The target is a Rap1a/Tai family immunity protein from Pluralibacter gergoviae.

Target sequence: MKLLPATLFAAATMTLSASAIAVDEGSNLLRDPNSLSRNDIQISGEKFLHAWLSKDDGQERLKANMYLMGVMDATEGREWCSYRRAKPGSLREAVYAFFEQLPQQRWAEPAAALIKEALMQELPCTK

Starting binder sequence: KKKRTFKERLYRRFRRQAKEEFTEEDGVSPEELEEIVQESLDELAEEYPEELEEEEEEDEEDEEEEDEFPENHPLFFRLFRRVRRRVRRRR

Predicted starting complex, target first:
């Protein structure tokens, strides 16, 4: 009794869940360009990274690049130092290298905090 | 139509950023930088041969568009790291 009914319901539930997962598409930044929603703030490192390294979606890469630039500008000179010591290519590579080594359990942490940490490691302020 | 490897597409995109990123202030001449880039790219190709040797057909119009390869790519960042390490060793 318990095995057969539960198995059939689980299979149907999984089909519906797959449809819901496909709609979610957790890699899309700023789905509505004219409106900010709660899904667009405090994005995870994983969500940022998937958009940033998107192979076929230039709009996702552009949105992630703009997000990255905002975090760099907000933290430069106070958390890490500074645009005078590193050019954009080096800054971007430092962020990539940090995520490359990041344990998977930390991928859910806020992207801005992770990016800041990456830059603090690469370019610490002398004081 | 021409076939171009991923390695060639990566090189074409990377060389322009490399010239802006690594200058004589970094202790490397343009000729030395080109040598470093080629050596680094060859090493990368030994680590990722299946990806870098992949060929794509390109239209003749695509030859005039230098810059379709995105900088936001793991292999671009890995190449950048290798080049930077080599530039630093020469100082």
């Amino acid at each position: 009794m318990k095995l057969l009914p539960a198995t059939l319901f689980a299979a149907a539930t999984m089909t519906l869940s797959a449809s819901a997962i496909a709609v979610d598409e957790g890699s899309n930044l700023l789905r509505d360009p004219n409106s900010l929603s709660r899904n667009d703030i405090q994005i995870s490192g994983e969500k940022f990274l998937h958009a940033w390294l998107s192979k076929d979606d230039g709009q996702e890469r552009l949105k992630a690049n703009m997000y990255l630039m905002g975090v760099m500008d907000a933290t430069e000179g106070r958390e890490w130092c500074s645009y005078r010591r590193a050019k954009p290519g080096s800054l971007r590579e430092a962020v990539y290298a940090f995520f490359e080594q990041l344990p998977q359990q930390r991928w859910a942490e806020p992207a801005a905090a992770l990016i800041k940490e990456a830059l603090m490691q690469e370019l610490p302020c002398t004081k | 139509k021409k076939k171009r490897t991923f390695k060639e597409r990566l090189y074409r995109r990377f060389r322009r950023q490399a010239k802006e990123e690594f200058t004589e202030e970094d202790g490397v001449s343009p000729e030395e930088l080109e040598e470093i880039v080629q050596e680094s790219l060859d090493e990368l190709a030994e680590e990722y041969p299946e990806e870098l040797e992949e060929e794509e057909e390109e239209d003749e119009e695509d030859e005039e568009e230098e810059d379709e390869f995105p900088e936001n790519h793991p292999l671009f960042f890995r190449l950048f790291r290798r080049v930077r390490r080599r530039v630093r060793r020469r100082r």

All structures here are computer models, and every effect on binding is predicted from them rather than measured.

The first variant carries the binder edits Glu71→Asp, His73→Gln and Arg78→Lys. Glu71 forms a salt bridge with target Arg92, loop residue His73 grazes target Leu53, and Arg78, in helix 5, hydrogen-bonds to target Tyr96 and pairs with target Glu100. Relative to the starting design, predicted binding is essentially unchanged, and the edits are not kept. Asp71 and Lys78 preserve the charges and their salt bridges, which may explain the tolerance. Gln73 still only brushes Leu53, and the bond to Tyr96 is lost.

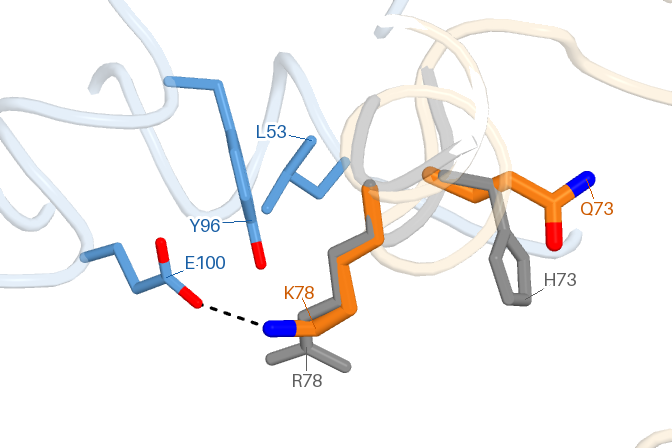
Arg78→Lys and His73→Gln near target Leu53, Tyr96 and Glu100, with the old binder laid onto the new pose; old side chains are gray, new ones orange and target residues blue. The close-ups each come from a single predicted structure, whose polar contacts are dashed; only those that persist from model to model count as bonds in the text.

The next variant combines Gln17→His, Arg81→Pro and Arg84→Ile. Gln17, in helix 1, lightly touches target Gly89. In helix 5, Arg81 forms salt bridges with target Glu93 and Glu100, and Arg84 with Glu93. Against the target, this variant is predicted to perform far worse than the starting design. It cannot be placed reliably, so its contacts are unknown. Removing positive charge opposite the glutamates is a plausible cause, as is a proline disrupting the helix.

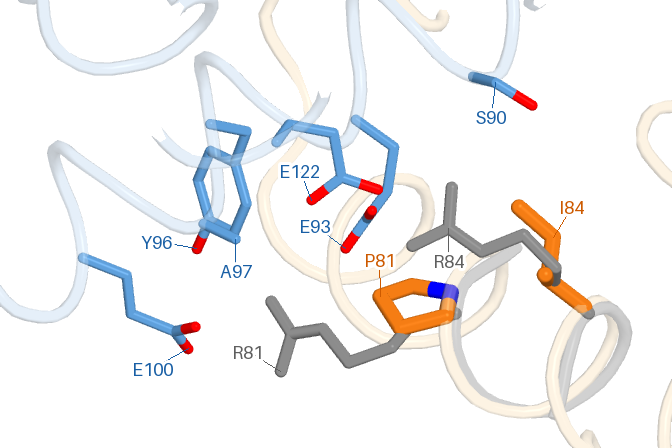
Arg81→Pro and Arg84→Ile, laid onto the earlier design's pose, near target Glu93 and Glu100.

Glu21→His, Asn72→Trp and Pro74→Trp come next. Glu21, in helix 1, lies against target Lys87 and Gly89 and hydrogen-bonds to the Gly89 and Ser90 backbone and the Ser90 side chain. Asn72, in helix 4, bonds to the target's Trp52 backbone and Asn65, while Pro74 rests on target Tyr96. With these edits, predicted affinity falls sharply, and no dependable pose emerges. The bulky rings may not fit where small residues sat, and histidine is unlikely to reproduce the glutamate's bonds.

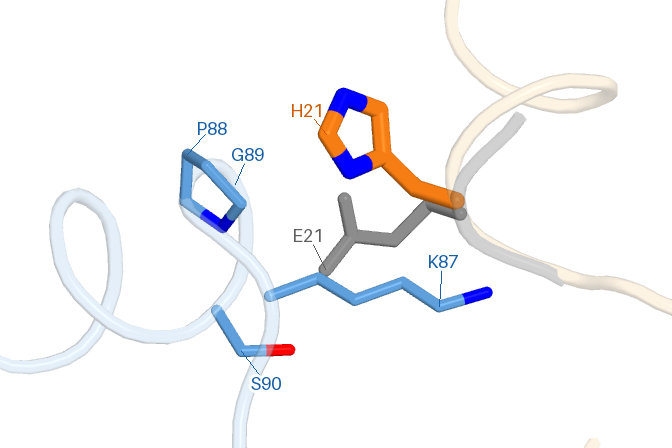
Glu21→His, laid onto the earlier design's pose, beside target Lys87 through Ser90.

Another variant applies Glu21→Gln, Pro74→Ala and Arg84→Trp, at positions that contact the target's Lys87 to Ser90 stretch, Tyr96 and Glu93, respectively. If these edits are made, binding is predicted to go down. Gln21 bonds to target Gly89 and, through its own backbone, to Lys87, but lets go of Ser90. Ala74 still meets Tyr96. Trp84 gives up the salt bridge and leans on Lys87, as binder Phe22 now does. The added packing apparently fails to repay the lost polar contacts.

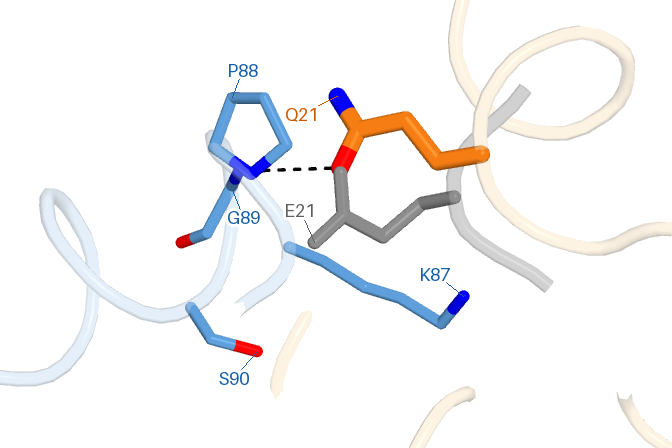
Glu21→Gln beside target Lys87, Pro88, Gly89 and Ser90.

Phe69→Tyr adds a hydroxyl to a helix 4 residue that has no stable contact with the target. Per the model, the edit probably boosts affinity, and this variant becomes the best design so far. Tyr69 settles against target Ser54, Lys55 and Arg61. Binder Pro70 leaves Arg61, and the backbone of binder Glu71 gains a hydrogen bond to target Arg92. Tyrosine likely suits this polar patch because its ring can lie along lysine and arginine side chains while its tip tolerates water.

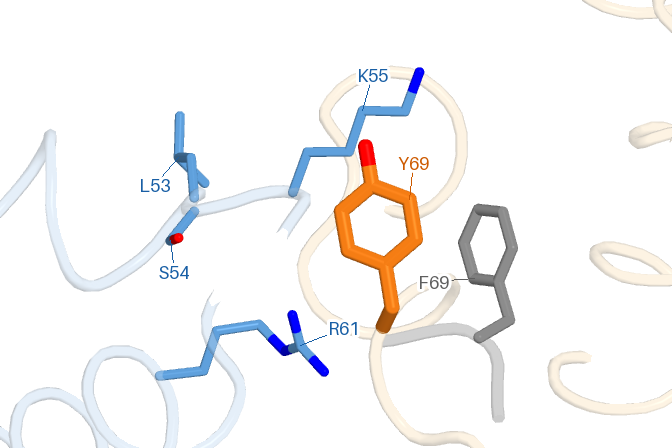
Phe69→Tyr near target Leu53, Ser54, Lys55 and Arg61, with the old binder laid onto the new pose.

On that background come Pro70→Val, Glu71→Asp and His73→Gln. Pro70 and His73 now make no lasting target contact, while Glu71 holds target Arg92 by a salt bridge and a backbone hydrogen bond. These edits are expected to strengthen the complex greatly, and all are carried forward in the best design so far. Gln73 bonds to the backbone of target Leu53, Asp71 keeps only its backbone bond, and Val70 stays clear of the target. Tyr69 loses touch with target Ser54.

The contacts alone do not explain so large a gain. Replacing proline may let helix 4 settle more favorably, but Asp71 and Gln73 were previously tried without Tyr69 and alongside Lys78, so no single edit can be credited.

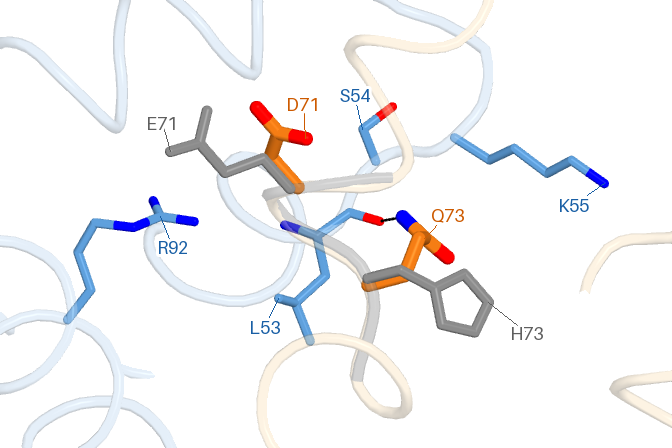
Glu71→Asp and His73→Gln with target Leu53, Ser54, Lys55 and Arg92.

The following variant has Gln73→Arg, Phe80→Arg and Arg81→Leu. Gln73 bonds to target Leu53, Phe80 in helix 5 covers target Gly89, Ser90 and Glu93, and Arg81 pairs with target Glu93 and Glu100. Relative to the best design so far, predicted binding deteriorates severely, and the binder's placement is uncertain. The edits put a charge where a flat ring lay and a hydrocarbon opposite the acids, either of which could be costly.

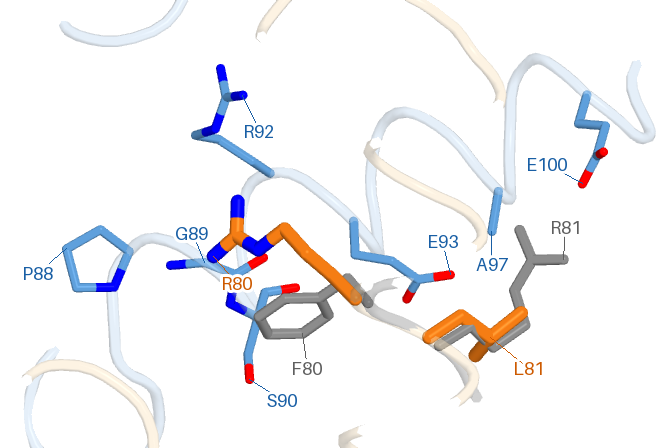
Arg81→Leu and Phe80→Arg, laid onto the earlier design's pose, near target Gly89, Ser90, Glu93 and Glu100.

Phe6→Leu and Phe14→Met, at helix 1 positions without steady target contacts, are joined by Arg78→Lys, which faces target Tyr96 and Glu100. This variant is predicted to perform on par with the best design so far and is set aside. Leu6 and Met14 remain off the interface, and Lys78 retains the Glu100 salt bridge. The Tyr96 hydrogen bond disappears, as does a salt bridge from binder Asp26 to target Lys87, so neither seems essential.

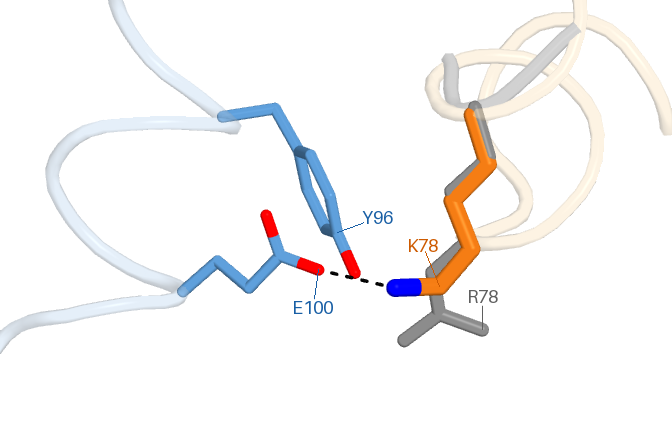
Arg78→Lys beside target Tyr96 and Glu100.

Arg78→Lys is then made alone, replacing the arginine that reaches both Tyr96 and Glu100 on the target. Under this edit, predicted affinity holds steady, and arginine is retained. Lysine again pairs with Glu100 without bonding to Tyr96. With the edit isolated, it is reasonable to infer that either positive side chain serves here.

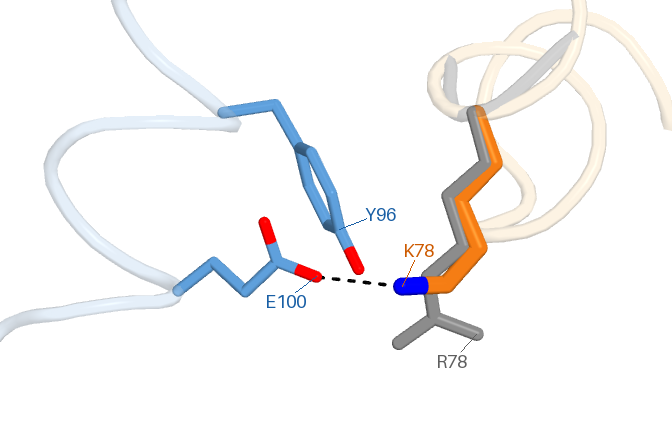
Arg78→Lys on its own, with target Tyr96 and Glu100.

The next edits are Glu20→Asp, Glu21→Pro and Phe80→Ile. Glu20 skims target Lys87, Glu21 bonds along target Lys87, Gly89 and Ser90, and Phe80 also lies over Gly89 and Ser90. If these edits are applied, binding is predicted to drop steeply, with no trustworthy pose remaining. Proline cannot supply the carboxylate's bonds and may distort helix 1, while isoleucine lacks a flat face, so this patch may lose support from both helices.

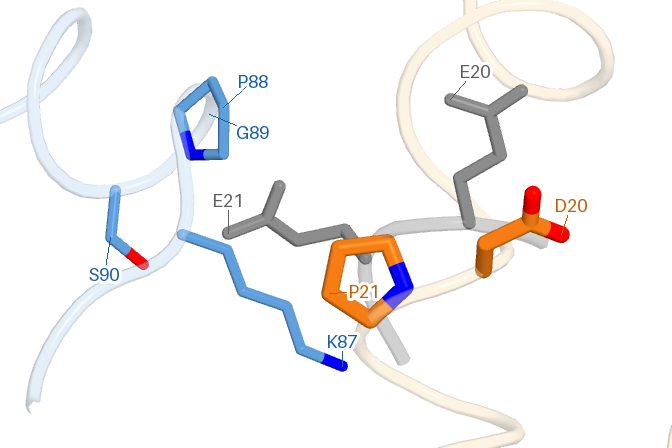
Glu21→Pro and Glu20→Asp, laid onto the earlier design's pose, beside target Lys87 through Ser90.

Glu20→Asp returns with Glu21→Ala and Glu54→Gln. Glu20 and loop residue Glu54 only brush target Lys87 and Lys55, respectively, whereas Glu21 is closely engaged with target Lys87, Gly89 and Ser90. Per the model, these edits probably lower affinity. Asp20 still grazes Lys87, Gln54 drifts out of contact, and Ala21 retains just its backbone bond to Lys87. The missing side-chain bonds at position 21 are the likeliest cause, though that edit is not isolated.

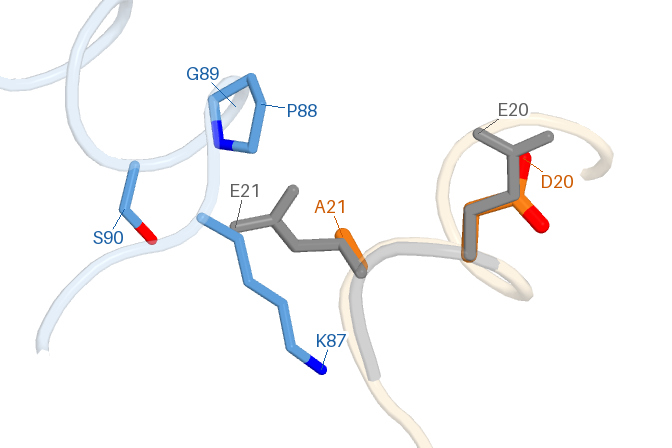
Glu21→Ala and Glu20→Asp near target Lys87, Gly89 and Ser90.

Asp59→Ala, Asp71→Ala and Phe80→Pro are tried together. Asp59 is a loop residue with no regular target partner, Asp71 bonds through its backbone to target Arg92, and Phe80 covers target Gly89, Ser90 and Glu93. The edits are expected to weaken the complex greatly, and the model finds no convincing arrangement. Alanine could in principle keep a backbone bond, so suspicion falls more on Pro80, which removes the ring and may kink helix 5.

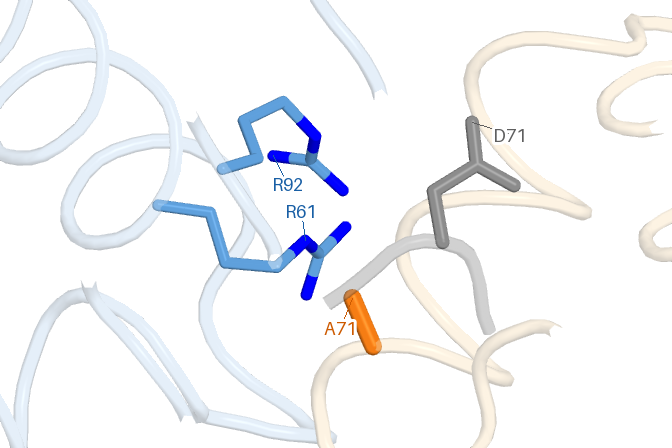
Asp71→Ala, laid onto the earlier design's pose, near target Arg61 and Arg92.

Phe14→Met, by itself, changes a helix 1 residue that does not regularly meet the target. Relative to the best design so far, predicted binding stays about the same, and the edit is dropped. Met14 makes no contact either. Elsewhere, binder Phe77 gains contact with target Leu53, while Gln73 loses its bond to Leu53, and the Glu21 backbone and Asp26 lose theirs to target Lys87. These links can apparently shift at little net cost.

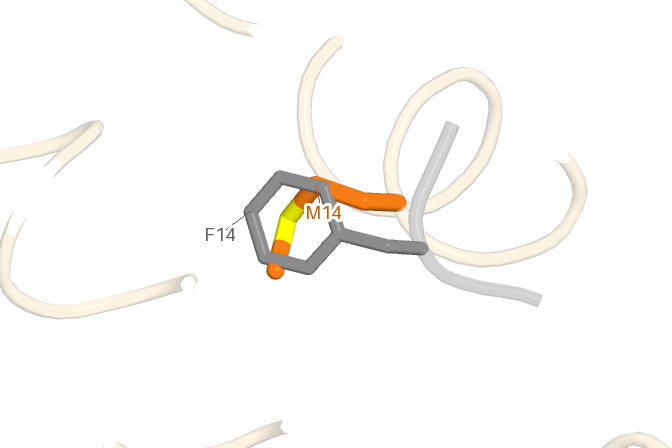
Phe14→Met, with no target residue close enough to be drawn.

Glu46→Ala removes a charge from helix 2, at a position with no persistent target contact. This variant is predicted to perform as well as the best design so far, which stays in place. Ala46 is likewise off the interface, which probably explains the indifference.

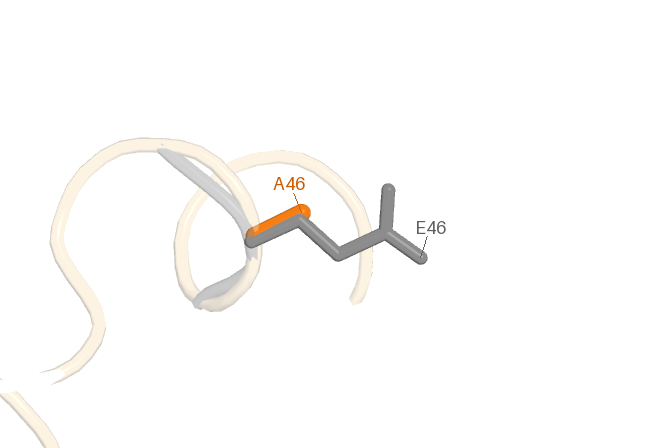
Glu46→Ala, with the old binder laid onto the new pose and no target residue near enough to draw.

A further variant carries Glu20→His, Glu61→Lys and Phe80→Leu. Glu20 grazes target Lys87, the binder's Glu61 sits in a loop without steady contact, and Phe80 spans target Gly89, Ser90 and Glu93. Through these edits, predicted affinity falls. His20 and Lys61 add no contacts, and Leu80 reaches Gly89 and Glu93 but not Ser90. Binder Asn72 also stops resting on target Trp52, and Gln73 releases target Leu53. Leucine may cover this surface less fully than a ring, although the charge changes could contribute.

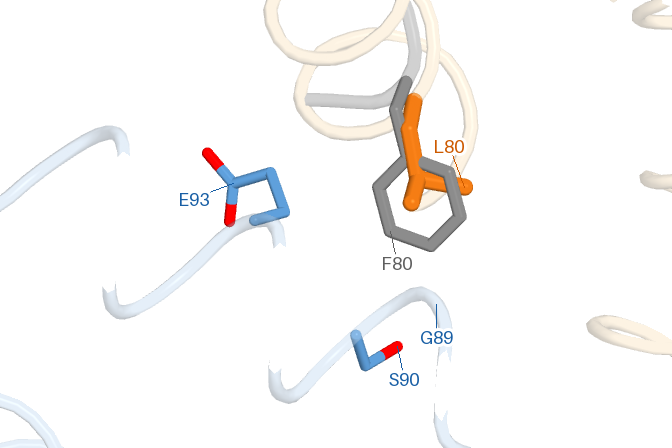
Phe80→Leu over target Gly89, Ser90 and Glu93.

Glu54→Asp, Asn72→Leu and Phe77→Ile follow. Glu54 lightly touches target Lys55. Asn72 lies against target Trp52 and Arg61 and hydrogen-bonds to the Trp52 backbone, Asn65 and Arg92. Phe77, in helix 5, nestles among target Trp52, Arg92, Glu93 and Tyr96. If these edits are applied, binding is predicted to go far down, and the pose becomes unreliable. Leucine resembles asparagine in size but cannot make its side-chain hydrogen bonds, and isoleucine probably fills the aromatic site poorly.

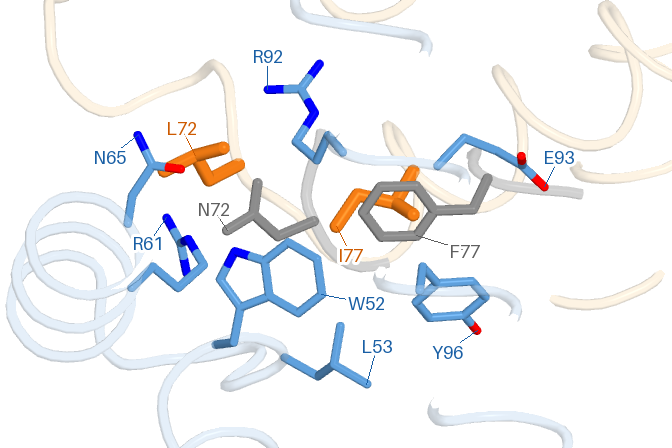
Asn72→Leu and Phe77→Ile near target Trp52, Arg61, Asn65, Arg92 and Tyr96.

Phe77→Asn alone replaces the ring held among target Trp52, Arg92, Glu93 and Tyr96. Per the model, this edit probably lowers affinity by a wide margin. Asn77 bonds to Arg92 and touches Tyr96 but leaves Trp52 and Glu93, and binder Asn72 loses its hold on target Arg61, Asn65 and Arg92. New contacts from binder Gln17 and Phe76 to Arg92, and from Arg84 to target Glu122, do not compensate. The ring therefore seems both to fill its own site and to steady its neighbors.

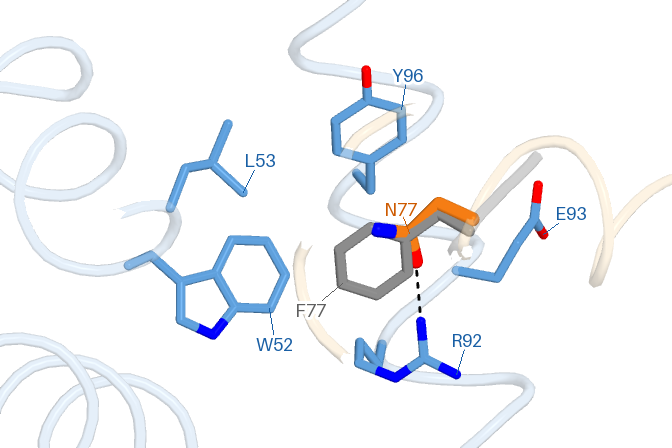
Phe77→Asn among target Trp52, Leu53, Arg92, Glu93 and Tyr96.

Asp59→Leu, Glu68→Gln and Arg81→Leu each remove a charge. Asp59 has no steady partner, Glu68 in helix 4 pairs with target Arg61, and Arg81 pairs with target Glu93 and Glu100. These edits are expected to weaken the complex substantially. Leu59 stays unengaged, Gln68 hydrogen-bonds to Arg61 and the target's Gly58 backbone, and Leu81 merely rests on Glu93. Binder Arg84 gains target Glu122, while Gln73 parts from target Leu53 and Phe77 from Glu93. Neutral contacts seem to be poor substitutes for the lost salt bridges.

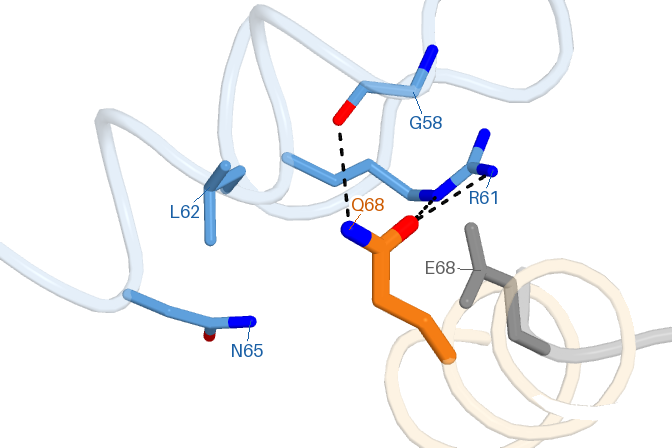
Glu68→Gln near target Gly58, Arg61, Leu62 and Asn65.

Another combination is Glu54→Gln, Tyr69→Thr and Phe80→Asn. Glu54 skims target Lys55, Tyr69 lies on target Lys55 and Arg61, and Phe80 covers target Gly89, Ser90 and Glu93. Relative to the best design so far, predicted binding deteriorates sharply. Gln54 loses contact, Thr69 hardly reaches Arg61, and Asn80 trades its packing for a hydrogen bond to Glu93. Binder Gln73 moves from target Leu53 to Lys55 and Arg84 gains target Glu122, but the Glu68 salt bridge and Glu21 backbone bond are lost. Small polar residues probably cannot replace the rings' broad surfaces.

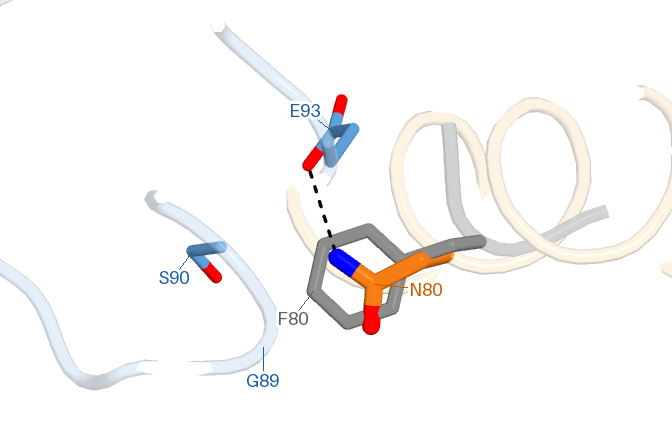
Phe80→Asn beside target Gly89, Ser90 and Glu93.

The best design overall carries Phe69→Tyr, Pro70→Val, Glu71→Asp and His73→Gln. It is predicted to bind far better than the starting design, and its interface is modelled with confidence.

Final binder sequence: KKKRTFKERLYRRFRRQAKEEFTEEDGVSPEELEEIVQESLDELAEEYPEELEEEEEEDEEDEEEEDEYVDNQPLFFRLFRRVRRRVRRRR

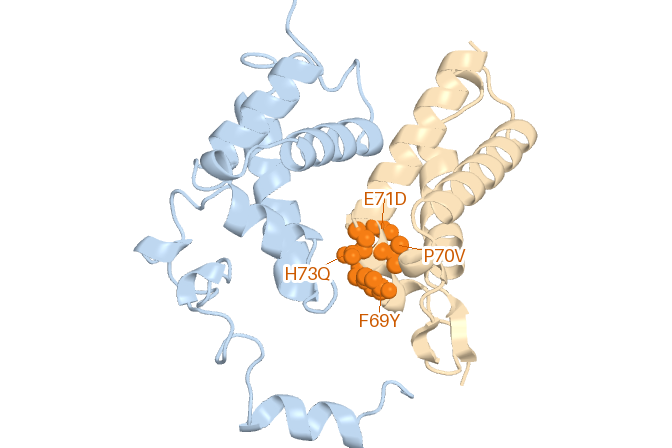
The final complex, with the target pale blue, the binder pale orange and the side chains that differ from the start shown as orange spheres.

For this target, the predictions favor aromatic rings surrounded by well-matched polar groups. The clearest single-edit evidence supports phenylalanine at binder position 77, against target Trp52 and Tyr96, and tyrosine at 69, against target Lys55 and Arg61. Val70, Asp71 and Gln73 are favored as a set alongside Tyr69.

Evidence from combined edits favors keeping the binder's Phe80 over target Gly89 and Ser90, Glu21 bonded to the same stretch, Asn72 between target Trp52, Asn65 and Arg92, and Glu68 opposite target Arg61. Helix 5 should present positive charges to target Glu93 and Glu100, with arginine at 81 and 84 and either arginine or lysine at 78. Binder positions 6, 14 and 46 tolerate the edits tried. The predictions argue against prolines at 21, 80 or 81, tryptophans at 72 and 74, smaller replacements for the interface rings, and neutral residues in place of Glu21 or Arg81.